Mutating an antibody Fv against an LprI family lysozyme inhibitor

The starting design is an antibody Fv whose heavy chain (HC) and light chain (LC) lie across several helices and an N-terminal loop of an LprI family lysozyme inhibitor from Phyllobacteriaceae. All structures and outcomes here come from prediction, and none from experiment.

Target: MIVALFDRPDERSKPMRAIAIAIPALFSVMPAFASNWYEGDYQRCADEDTTVDIVMCVGGLHEEWDARLNAAYRTAIEPLEGERRTQFRDVQRAWIAYRDANCGYYRSGEGTIAAIEGNVCMFALTRDRAEELEMLVGQ

Starting design: VH: EVQLQQSGTVLARPGASVKMSCEASGYTLDWYFMHWLKKRPGQGLEWIGTIYPLNDKTSYNQRFKGKAKLTAVTSTSTAYMELSSLTNEDSAVYYCTRSSPWFPLPGAFSYWGQGTTLTVSS VL: DIQMTQTTSSLSASLGDRVTISCRASQDISNWLTWYQQKPDGTVKLLIYYTKYLYSGVPSRFSGSGSGTDYSLTISNLEQEDVANYFCQQGYSLPWTFGGGTKLEIK

This is the structural model for those sequences.
């Protein structure tokens, strides 16, 4: 997860280009419990030609929603003081730890789909949290 | 509105140490990698090292081990680089730059500071 | 360390032109190639990561291509605000290394 910078492809990373499976076809057979992760903005990435391209596209979606999450978090915490401010910051840190652990679990899975699941997890959970905080601050 | 504001120009003598700063605004410093780069005239950029302020883990280019020390203070949203035992070769412009810690972006530097000029002379 | 080479140090072109900037790595970097734009005022922006993927907010007239050791940045329909220094960076292995840059000017 956090140490991916230090485990770059020269030693430990798996080659993404070895994956030849068309991801849109896989979504037609996936269990329903994962379906909301592949909705909405994900559709901008669904037509990419390769699994590597899908992974990279979804990484970009995560970045877009991360910016929204940061903006909403700043707005939410700005008026807070003392114990309330500390508590809210601790909640956000706990949520980040949960997201990173959960999505790391999916990324460490078996098979070529794990890279997609990991990044989609990051995108979807970040989107959901950003929307939650935006609603909290009235956006 | 992400901004990295670096400290001002430094004039130093050989053998001294300098500590320069990079103040982050528009985002939470804790959760992103902060990198430091060196630029000398007529040469390309060199990566010095990276710090993750959340846990203070660092990674250094072997050429800068013992020369550079990276730290961060999350309460003031400021990252620091200290250069020690300065020589003429340390005269350069130094940049701080941020990247996302999640794959595939840790090695893609998304926001840059304006640079700090260091001049080392007798 | 992986050396990144941009053999063209400066380039002049006209508004509306299509311009291609090249970058070569000293070994295969498996598409881990990033492009940056540095404006005359010193501001640096990330343009493209992983050879061809546009970073958020980057105009679609920018595109990237390449594989192995040879990579290119293409700017279609050149605009005045594209006057800048363009440099590449490999993200395949530490230490991260950078090309020397190609300065683009408008005739």
């Amino acid at each position: 997860m956090i140490v991916a910078l230090f485990d770059r492809p020269d030693e430990r990373s798996k080659p993404m280009r070895a994956i030849a499976i068309a991801i849109p076809a896989l979504f037609s057979v996936m269990p329903a419990f994962a379906s909301n992760w592949y909705e909405g903005d994900y559709q901008r990435c669904a037509d990419e030609d390769t699994t590597v391209d899908i992974v990279m596209c979804v990484g970009g979606l995560h970045e877009e929603w991360d910016a929204r999450l940061n903006a909403a978090y700043r707005t939410a915490i700005e008026p807070l003081e003392g114990e309330r401010r500390t508590q809210f910051r601790d909640v956000q840190r706990a949520w980040i730890a949960y997201r990173d652990a959960n999505c790391g679990y999916y990324r460490s899975g078996e098979g070529t789909i794990a890279a997609i699941e990991g990044n989609v997890c990051m995108f979807a959970l970040t989107r959901d949290r950003a929307e939650e905080l935006e609603m909290l601050v009235g956006q | 509105e992400v901004q990295l504001q670096q400290s001002g120009t430094v004039l130093a003598r050989p053998g001294a140490s300098v500590k320069m700063s990079c103040e982050a605004s528009g985002y939470t410093l804790d959760w992103y990698f902060m990198h430091w780069l060196k630029k000398r005239p007529g040469q390309g950029l060199e990566w010095i090292g990276t710090i993750y302020p959340l846990n203070d883990k660092t990674s250094y280019n072997q050429r800068f081990k013992g020369k550079a020390k990276l730290t961060a203070v999350t309460s003031t949203s400021t990252a620091y680089m200290e250069l020690s035992s300065l020589t003429n070769e340390d005269s350069a412009v130094y940049y701080c730059t941020r990247s996302s810690p999640w794959f595939p972006l840790p090695g893609a530097f998304s926001y840059w500071g304006q640079g700090t000029t260091l001049t080392v002379s007798s | 360390d992986i050396q990144m080479t941009q053999t063209t140090s400066s380039l002049s072109a006209s508004l509306g032109d299509r311009v291609t900037i090249s970058c070569r790595a000293s070994q295969d970097i498996s598409n881990w190639l990033t492009w940056y734009q540095q404006k005359p005022d010193g501001t640096v922006k990330l343009l493209i990561y992983y050879t061809k993927y546009l970073y958020s907010g980057v105009p679609s007239r920018f595109s990237g291509s390449g594989s192995g050791t040879d990579y290119s940045l293409t700017i279609s329909n050149l605009e005045q605000e594209d006057v800048a220094n363009y440099f590449c960076q490999q993200g395949y292995s530490l230490p991260w290394t950078f090309g020397g840059g190609t300065k683009l000017e408008i005739k």

Numbering runs sequentially along each chain, and residues without an HC or LC prefix belong to the target. In CDR-H1, HC D30 forms salt bridges with R89 and R93, HC W31 rests against Y73, Q92 and I96, and HC Y32 hydrogen-bonds to D66 and N70. In CDR-H3, HC W102 lies against C103, G104, R107 and M122. Aromatic residues from both chains surround M56, while other side chains meet L5 and F6 in the loop. Each candidate is made from, and compared with, the incumbent, the best design so far.

What does HC F33I + HC Y52W do? HC F33 touches L5, while HC Y52, in CDR-H2, has no stable contact.

Result: The pair is predicted to be strongly deleterious, and no reliable binding pose emerges. Losing the ring beside L5 or crowding in a tryptophan could each be responsible.

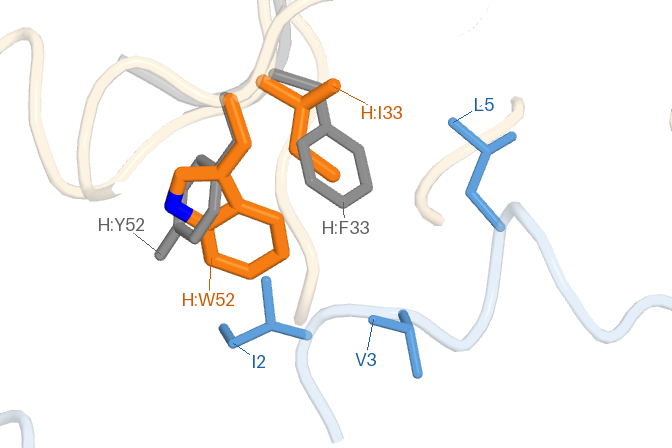
HC F33I + HC Y52W overlaid on the earlier pose near I2, V3 and L5, with old side chains gray, new ones orange and target residues blue. In every panel, a dashed line is a polar contact in that particular model; only those that persist from model to model count as bonds in the text.

How does HC P101V + HC L105H fare? Neither CDR-H3 residue touches the target consistently.

Result: Predicted binding is stronger, and this becomes the incumbent. HC V101 only grazes D100, and HC H105 grazes P9. The pose shifts, bringing HC L54 onto R93 and HC W102 onto G118, while LC W96 leaves L5. The benefit may therefore be indirect, through the shape of the loop.

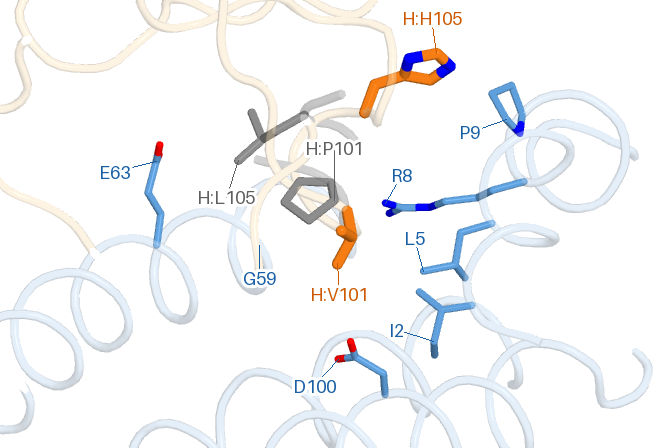
HC P101V + HC L105H with target residues including P9 and D100.

What follows from HC Y27H + LC W32I? HC Y27 brushes N70 and R74, and LC W32, in CDR-L1, now rests on P9 and S13.

Result: Predicted affinity is much lower. In a shifted pose, HC H27 keeps the same faint contacts, but LC I32 has no steady partner. Loss of the broad indole surface is a plausible cause, though the two mutations cannot be separated.

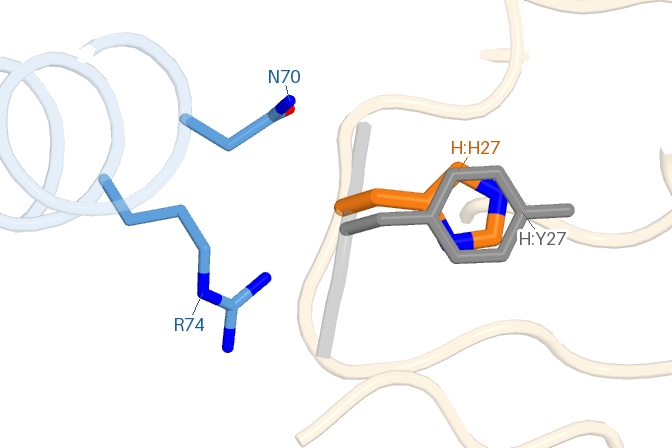
HC Y27H beside N70 and R74.

Consider HC L54A + LC S30I. HC L54 lies against R93 and hydrogen-bonds to it through the backbone, whereas LC S30 has no regular contact. What happens?

Result: Predicted binding is far weaker, with no dependable pose. Alanine can still offer a backbone bond but cannot cover the arginine's aliphatic stem, which may matter. The isoleucine could also contribute.

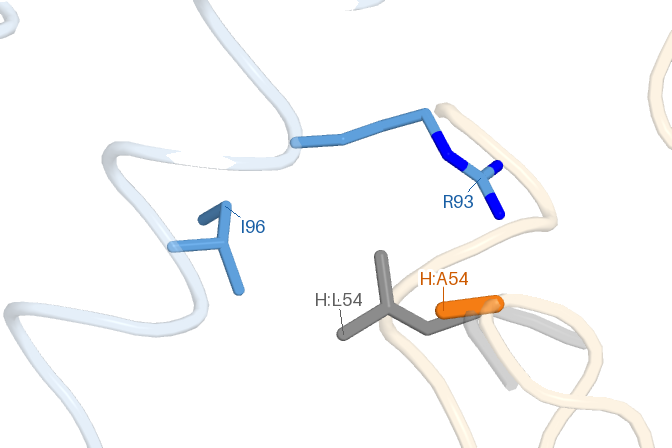
HC L54A overlaid on the earlier pose near R93 and I96.

What about HC Y52N + HC V101W + HC P106R? HC Y52 grazes I2 and D100, HC V101 grazes D100, and HC P106 sits on F6.

Result: This combination is predicted to be highly deleterious. HC W101 stacks against D100 and hydrogen-bonds to it, but HC N52 finds no partner and HC R106 scarcely reaches D10. The pose moves, adding contacts at V55 and M56 while breaking those of HC T28 with N70, HC L54 with R93 and LC Y53 with V52. The new contacts apparently cannot repay those losses.

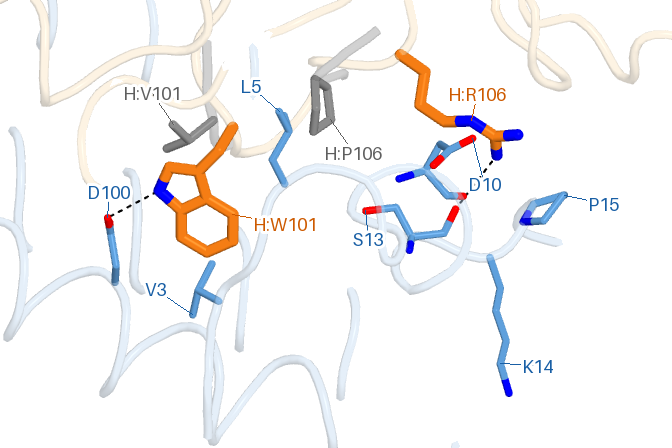
HC V101W + HC P106R with target residues including D10 and D100.

How does HC K57R + HC P104Y + LC Y49F compare? The two HC residues currently lack stable contacts, and framework residue LC Y49 touches M56.

Result: The set is predicted to be neutral, so the incumbent stays. HC R57 remains unengaged, and LC F49 keeps M56, suggesting that the hydroxyl is dispensable. HC Y104 reaches V55 and M56, but HC F103 loses M56 as the pose shifts, so one ring may simply replace another.

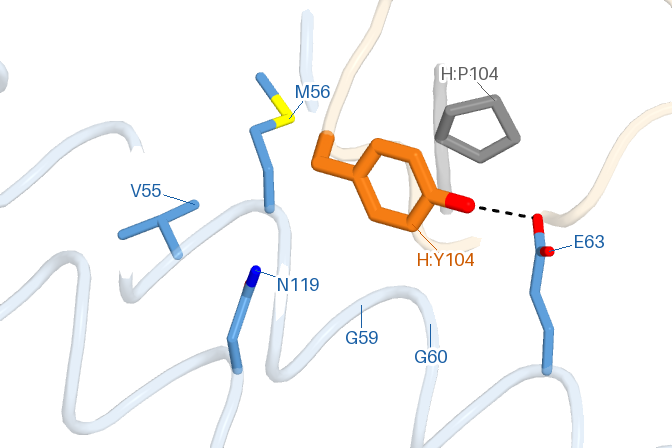
HC P104Y with target residues including V55 and M56.

What is the effect of HC G26Q + LC Y55F? The HC G26 backbone hydrogen-bonds to R74, and LC Y55, in CDR-L2, both contacts and hydrogen-bonds to E63.

Result: Predicted affinity is lower. Both bonds disappear, LC F55 only skims E63, and LC Y53 slips off V52. Phenylalanine lacks the donor hydroxyl, and glutamine may disfavor a backbone shape open to glycine. Either could explain the decline.

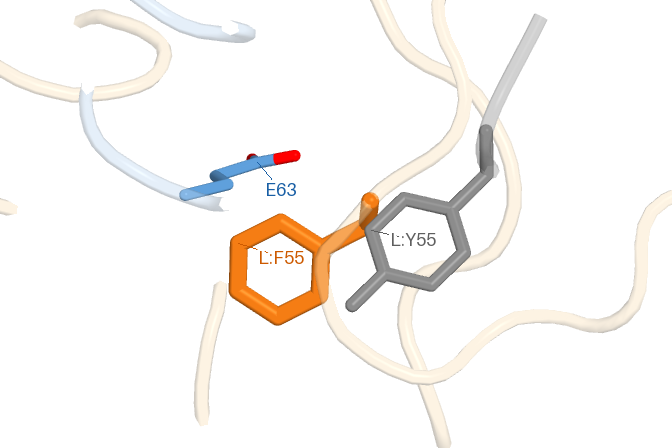
LC Y55F beside E63.

Where does HC D30S + LC Y53S lead? HC D30 pairs with R89 and R93, while LC Y53 covers V52 and M56 and hydrogen-bonds to D53.

Result: The outcome is predicted to be strongly deleterious, and no trustworthy pose is found. The serines remove a negative charge at one end of the interface and an aromatic surface at the other, and both losses may count.

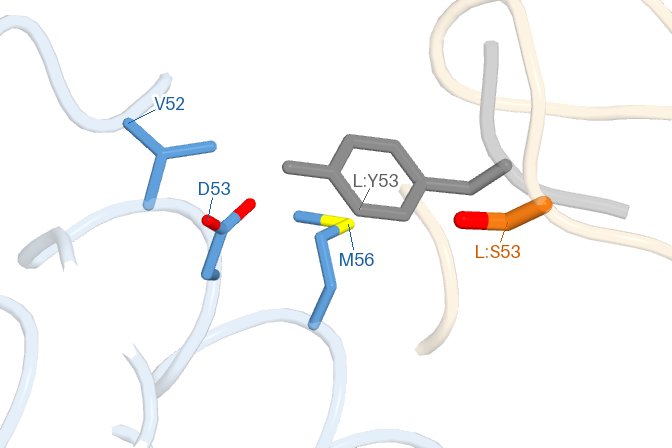
LC Y53S near V52, D53 and M56.

What does HC L54F + HC V101P + LC Y55R do? HC L54 holds R93, HC V101 lightly touches D100, and LC Y55 bonds to E63.

Result: The trio is predicted to be beneficial and becomes the incumbent. HC F54 keeps both interactions with R93 and extends to I96. Neither the restored HC P101 nor LC R55 makes a lasting contact. The larger hydrophobic ring is the likeliest contributor, although it is not tested alone. The bond to E63 is evidently expendable here.

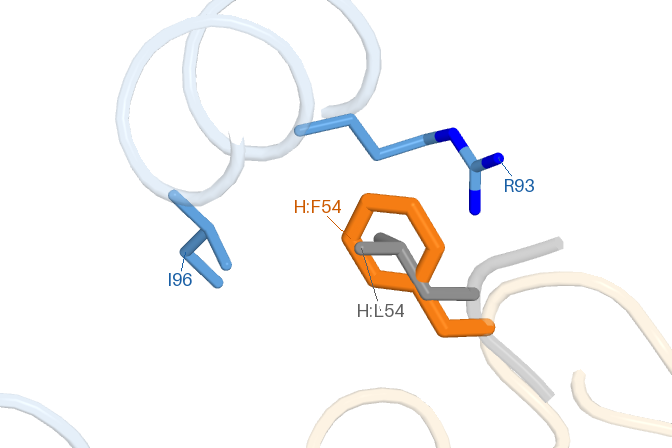
HC L54F beside R93 and I96.

How does HC Y52D + LC Y92F fare? HC Y52 now leans on I2, and LC Y92, in CDR-L3, brushes R8 and P9.

Result: Predicted affinity is higher, and both mutations are carried forward. The pose shifts, HC D52 meets F6, LC F92 has no steady contact, and LC W32 leaves S13. These contacts do not clearly explain the gain. Small size alone is an uncertain explanation, since HC N52 belonged to a much poorer candidate.

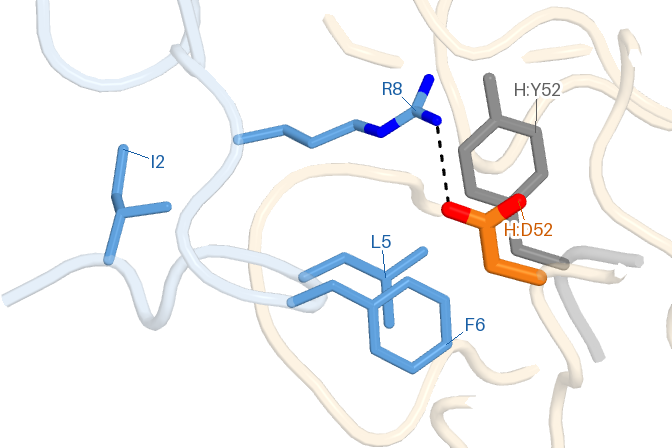
HC Y52D near I2, L5, F6 and R8.

What comes of HC P101W + HC P106F? HC P101 has no stable contact, and HC P106 rests on L5.

Result: Predicted binding is much weaker. HC W101 again lies against D100 and bonds to it, HC F106 meets F6, and HC F103 gains V55 and R107. However, HC T28 loses its backbone bond to N70, and HC D52 and HC K57 leave F6. As before, bulk at these two positions seems to push the Fv out of place.

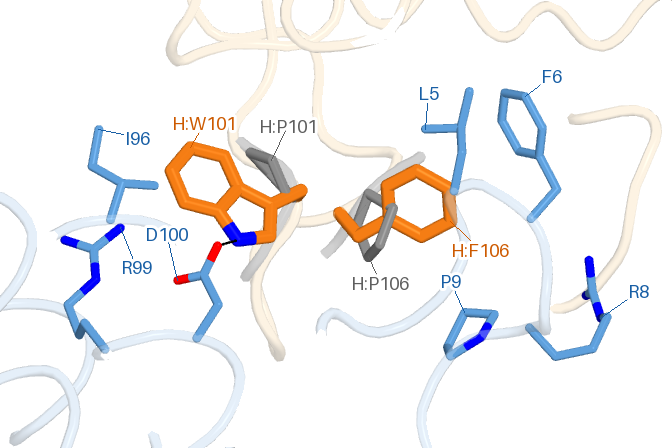
HC P101W + HC P106F with target residues including L5, F6 and D100.

Take HC Y27G + HC T58R + LC Y49G. HC Y27 grazes N70 and R74, HC T58 grazes F6, and LC Y49 covers M56. What changes?

Result: The mutations are predicted to be deleterious. HC G27 and HC R58 make only faint contacts, and LC G49 loses M56. CDR-H1 gains some packing on R93 and N70, but HC T28 loses its bonds to N70 and HC W31 leaves L69. The tyrosines may respectively brace CDR-H1 and shield M56.

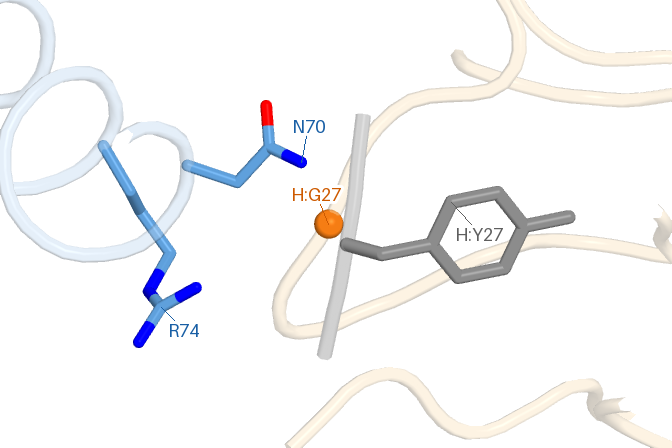
HC Y27G near N70 and R74.

What does HC G26L + LC Y53P yield? HC G26 now just brushes N70 and R74, and LC Y53 engages V52, D53 and M56.

Result: Predicted affinity falls sharply. HC L26 gains packing on R74, while LC P53 retains only M56. Proline has neither the reach nor the hydroxyl of tyrosine, a likely cost, although replacing the glycine may also strain CDR-H1.

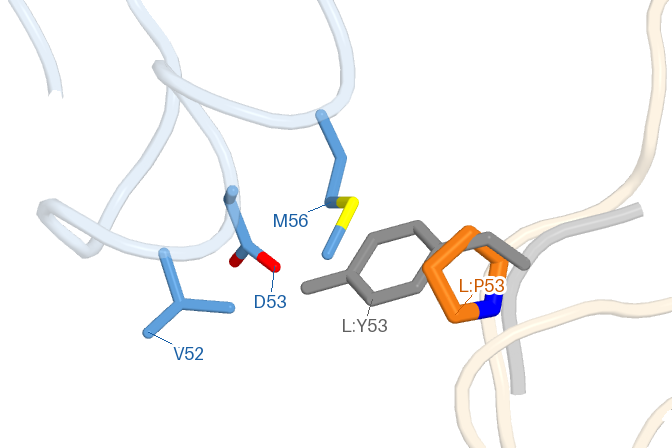
LC Y53P near V52, D53 and M56.

What happens with HC W31G + HC F54L? HC W31 contacts L69, N70, Y73, Q92 and I96, and HC F54 covers R93 and I96.

Result: The pair is predicted to be severely deleterious. HC G31 hardly touches I96, and HC L54 keeps only its backbone bond to R93. The pose shifts, and despite some new contacts, HC T28 loses its bonds to N70 and HC W102 its bond to N119. Leucine served in earlier incumbents, so the missing tryptophan is probably the larger loss.

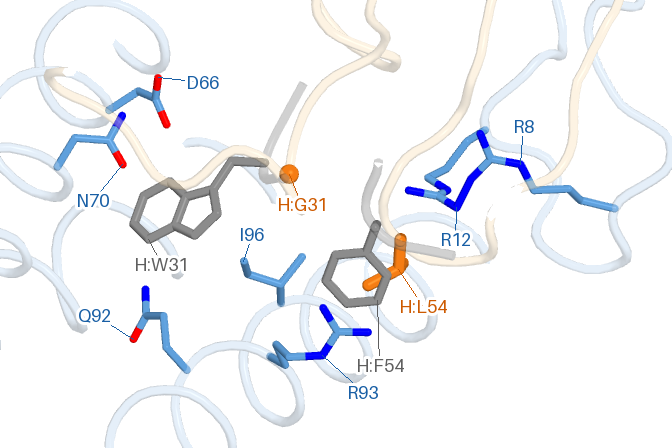
HC W31G + HC F54L with target residues including N70, Q92, R93 and I96.

The best design overall carries HC Y52D + HC L54F + HC L105H + LC Y55R + LC Y92F, with HC P101 restored. Its predicted binding is far stronger than that of the start, and its interface is modelled with confidence.

Final design: VH: EVQLQQSGTVLARPGASVKMSCEASGYTLDWYFMHWLKKRPGQGLEWIGTIDPFNDKTSYNQRFKGKAKLTAVTSTSTAYMELSSLTNEDSAVYYCTRSSPWFPHPGAFSYWGQGTTLTVSS VL: DIQMTQTTSSLSASLGDRVTISCRASQDISNWLTWYQQKPDGTVKLLIYYTKYLRSGVPSRFSGSGSGTDYSLTISNLEQEDVANYFCQQGFSLPWTFGGGTKLEIK

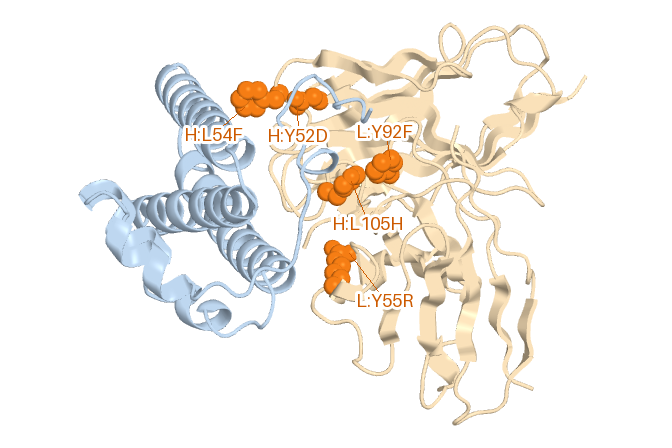
The final complex, with the target pale blue, the binder pale orange and side chains that differ from the start as orange spheres.

Although no mutation is tested alone, the predictions favor an acidic HC D30 facing R89 and R93, a large aromatic HC W31 against Y73, Q92 and I96, and HC F54 across R93 and I96. They retain hydrogen bonds from HC T28 and HC Y32 to N70, and the indole of HC W102 between R107 and M122. Around M56 they favor rings at HC F103, LC Y49, LC Y50 and LC Y53, the last with its hydroxyl toward D53. L5 and F6 are met by HC F33, HC D52 and the compact HC P106.

The predictions argue against stripping these side chains down, replacing HC G26, or enlarging HC P101 and HC P106 together. Added contacts are favored only when the main ones survive.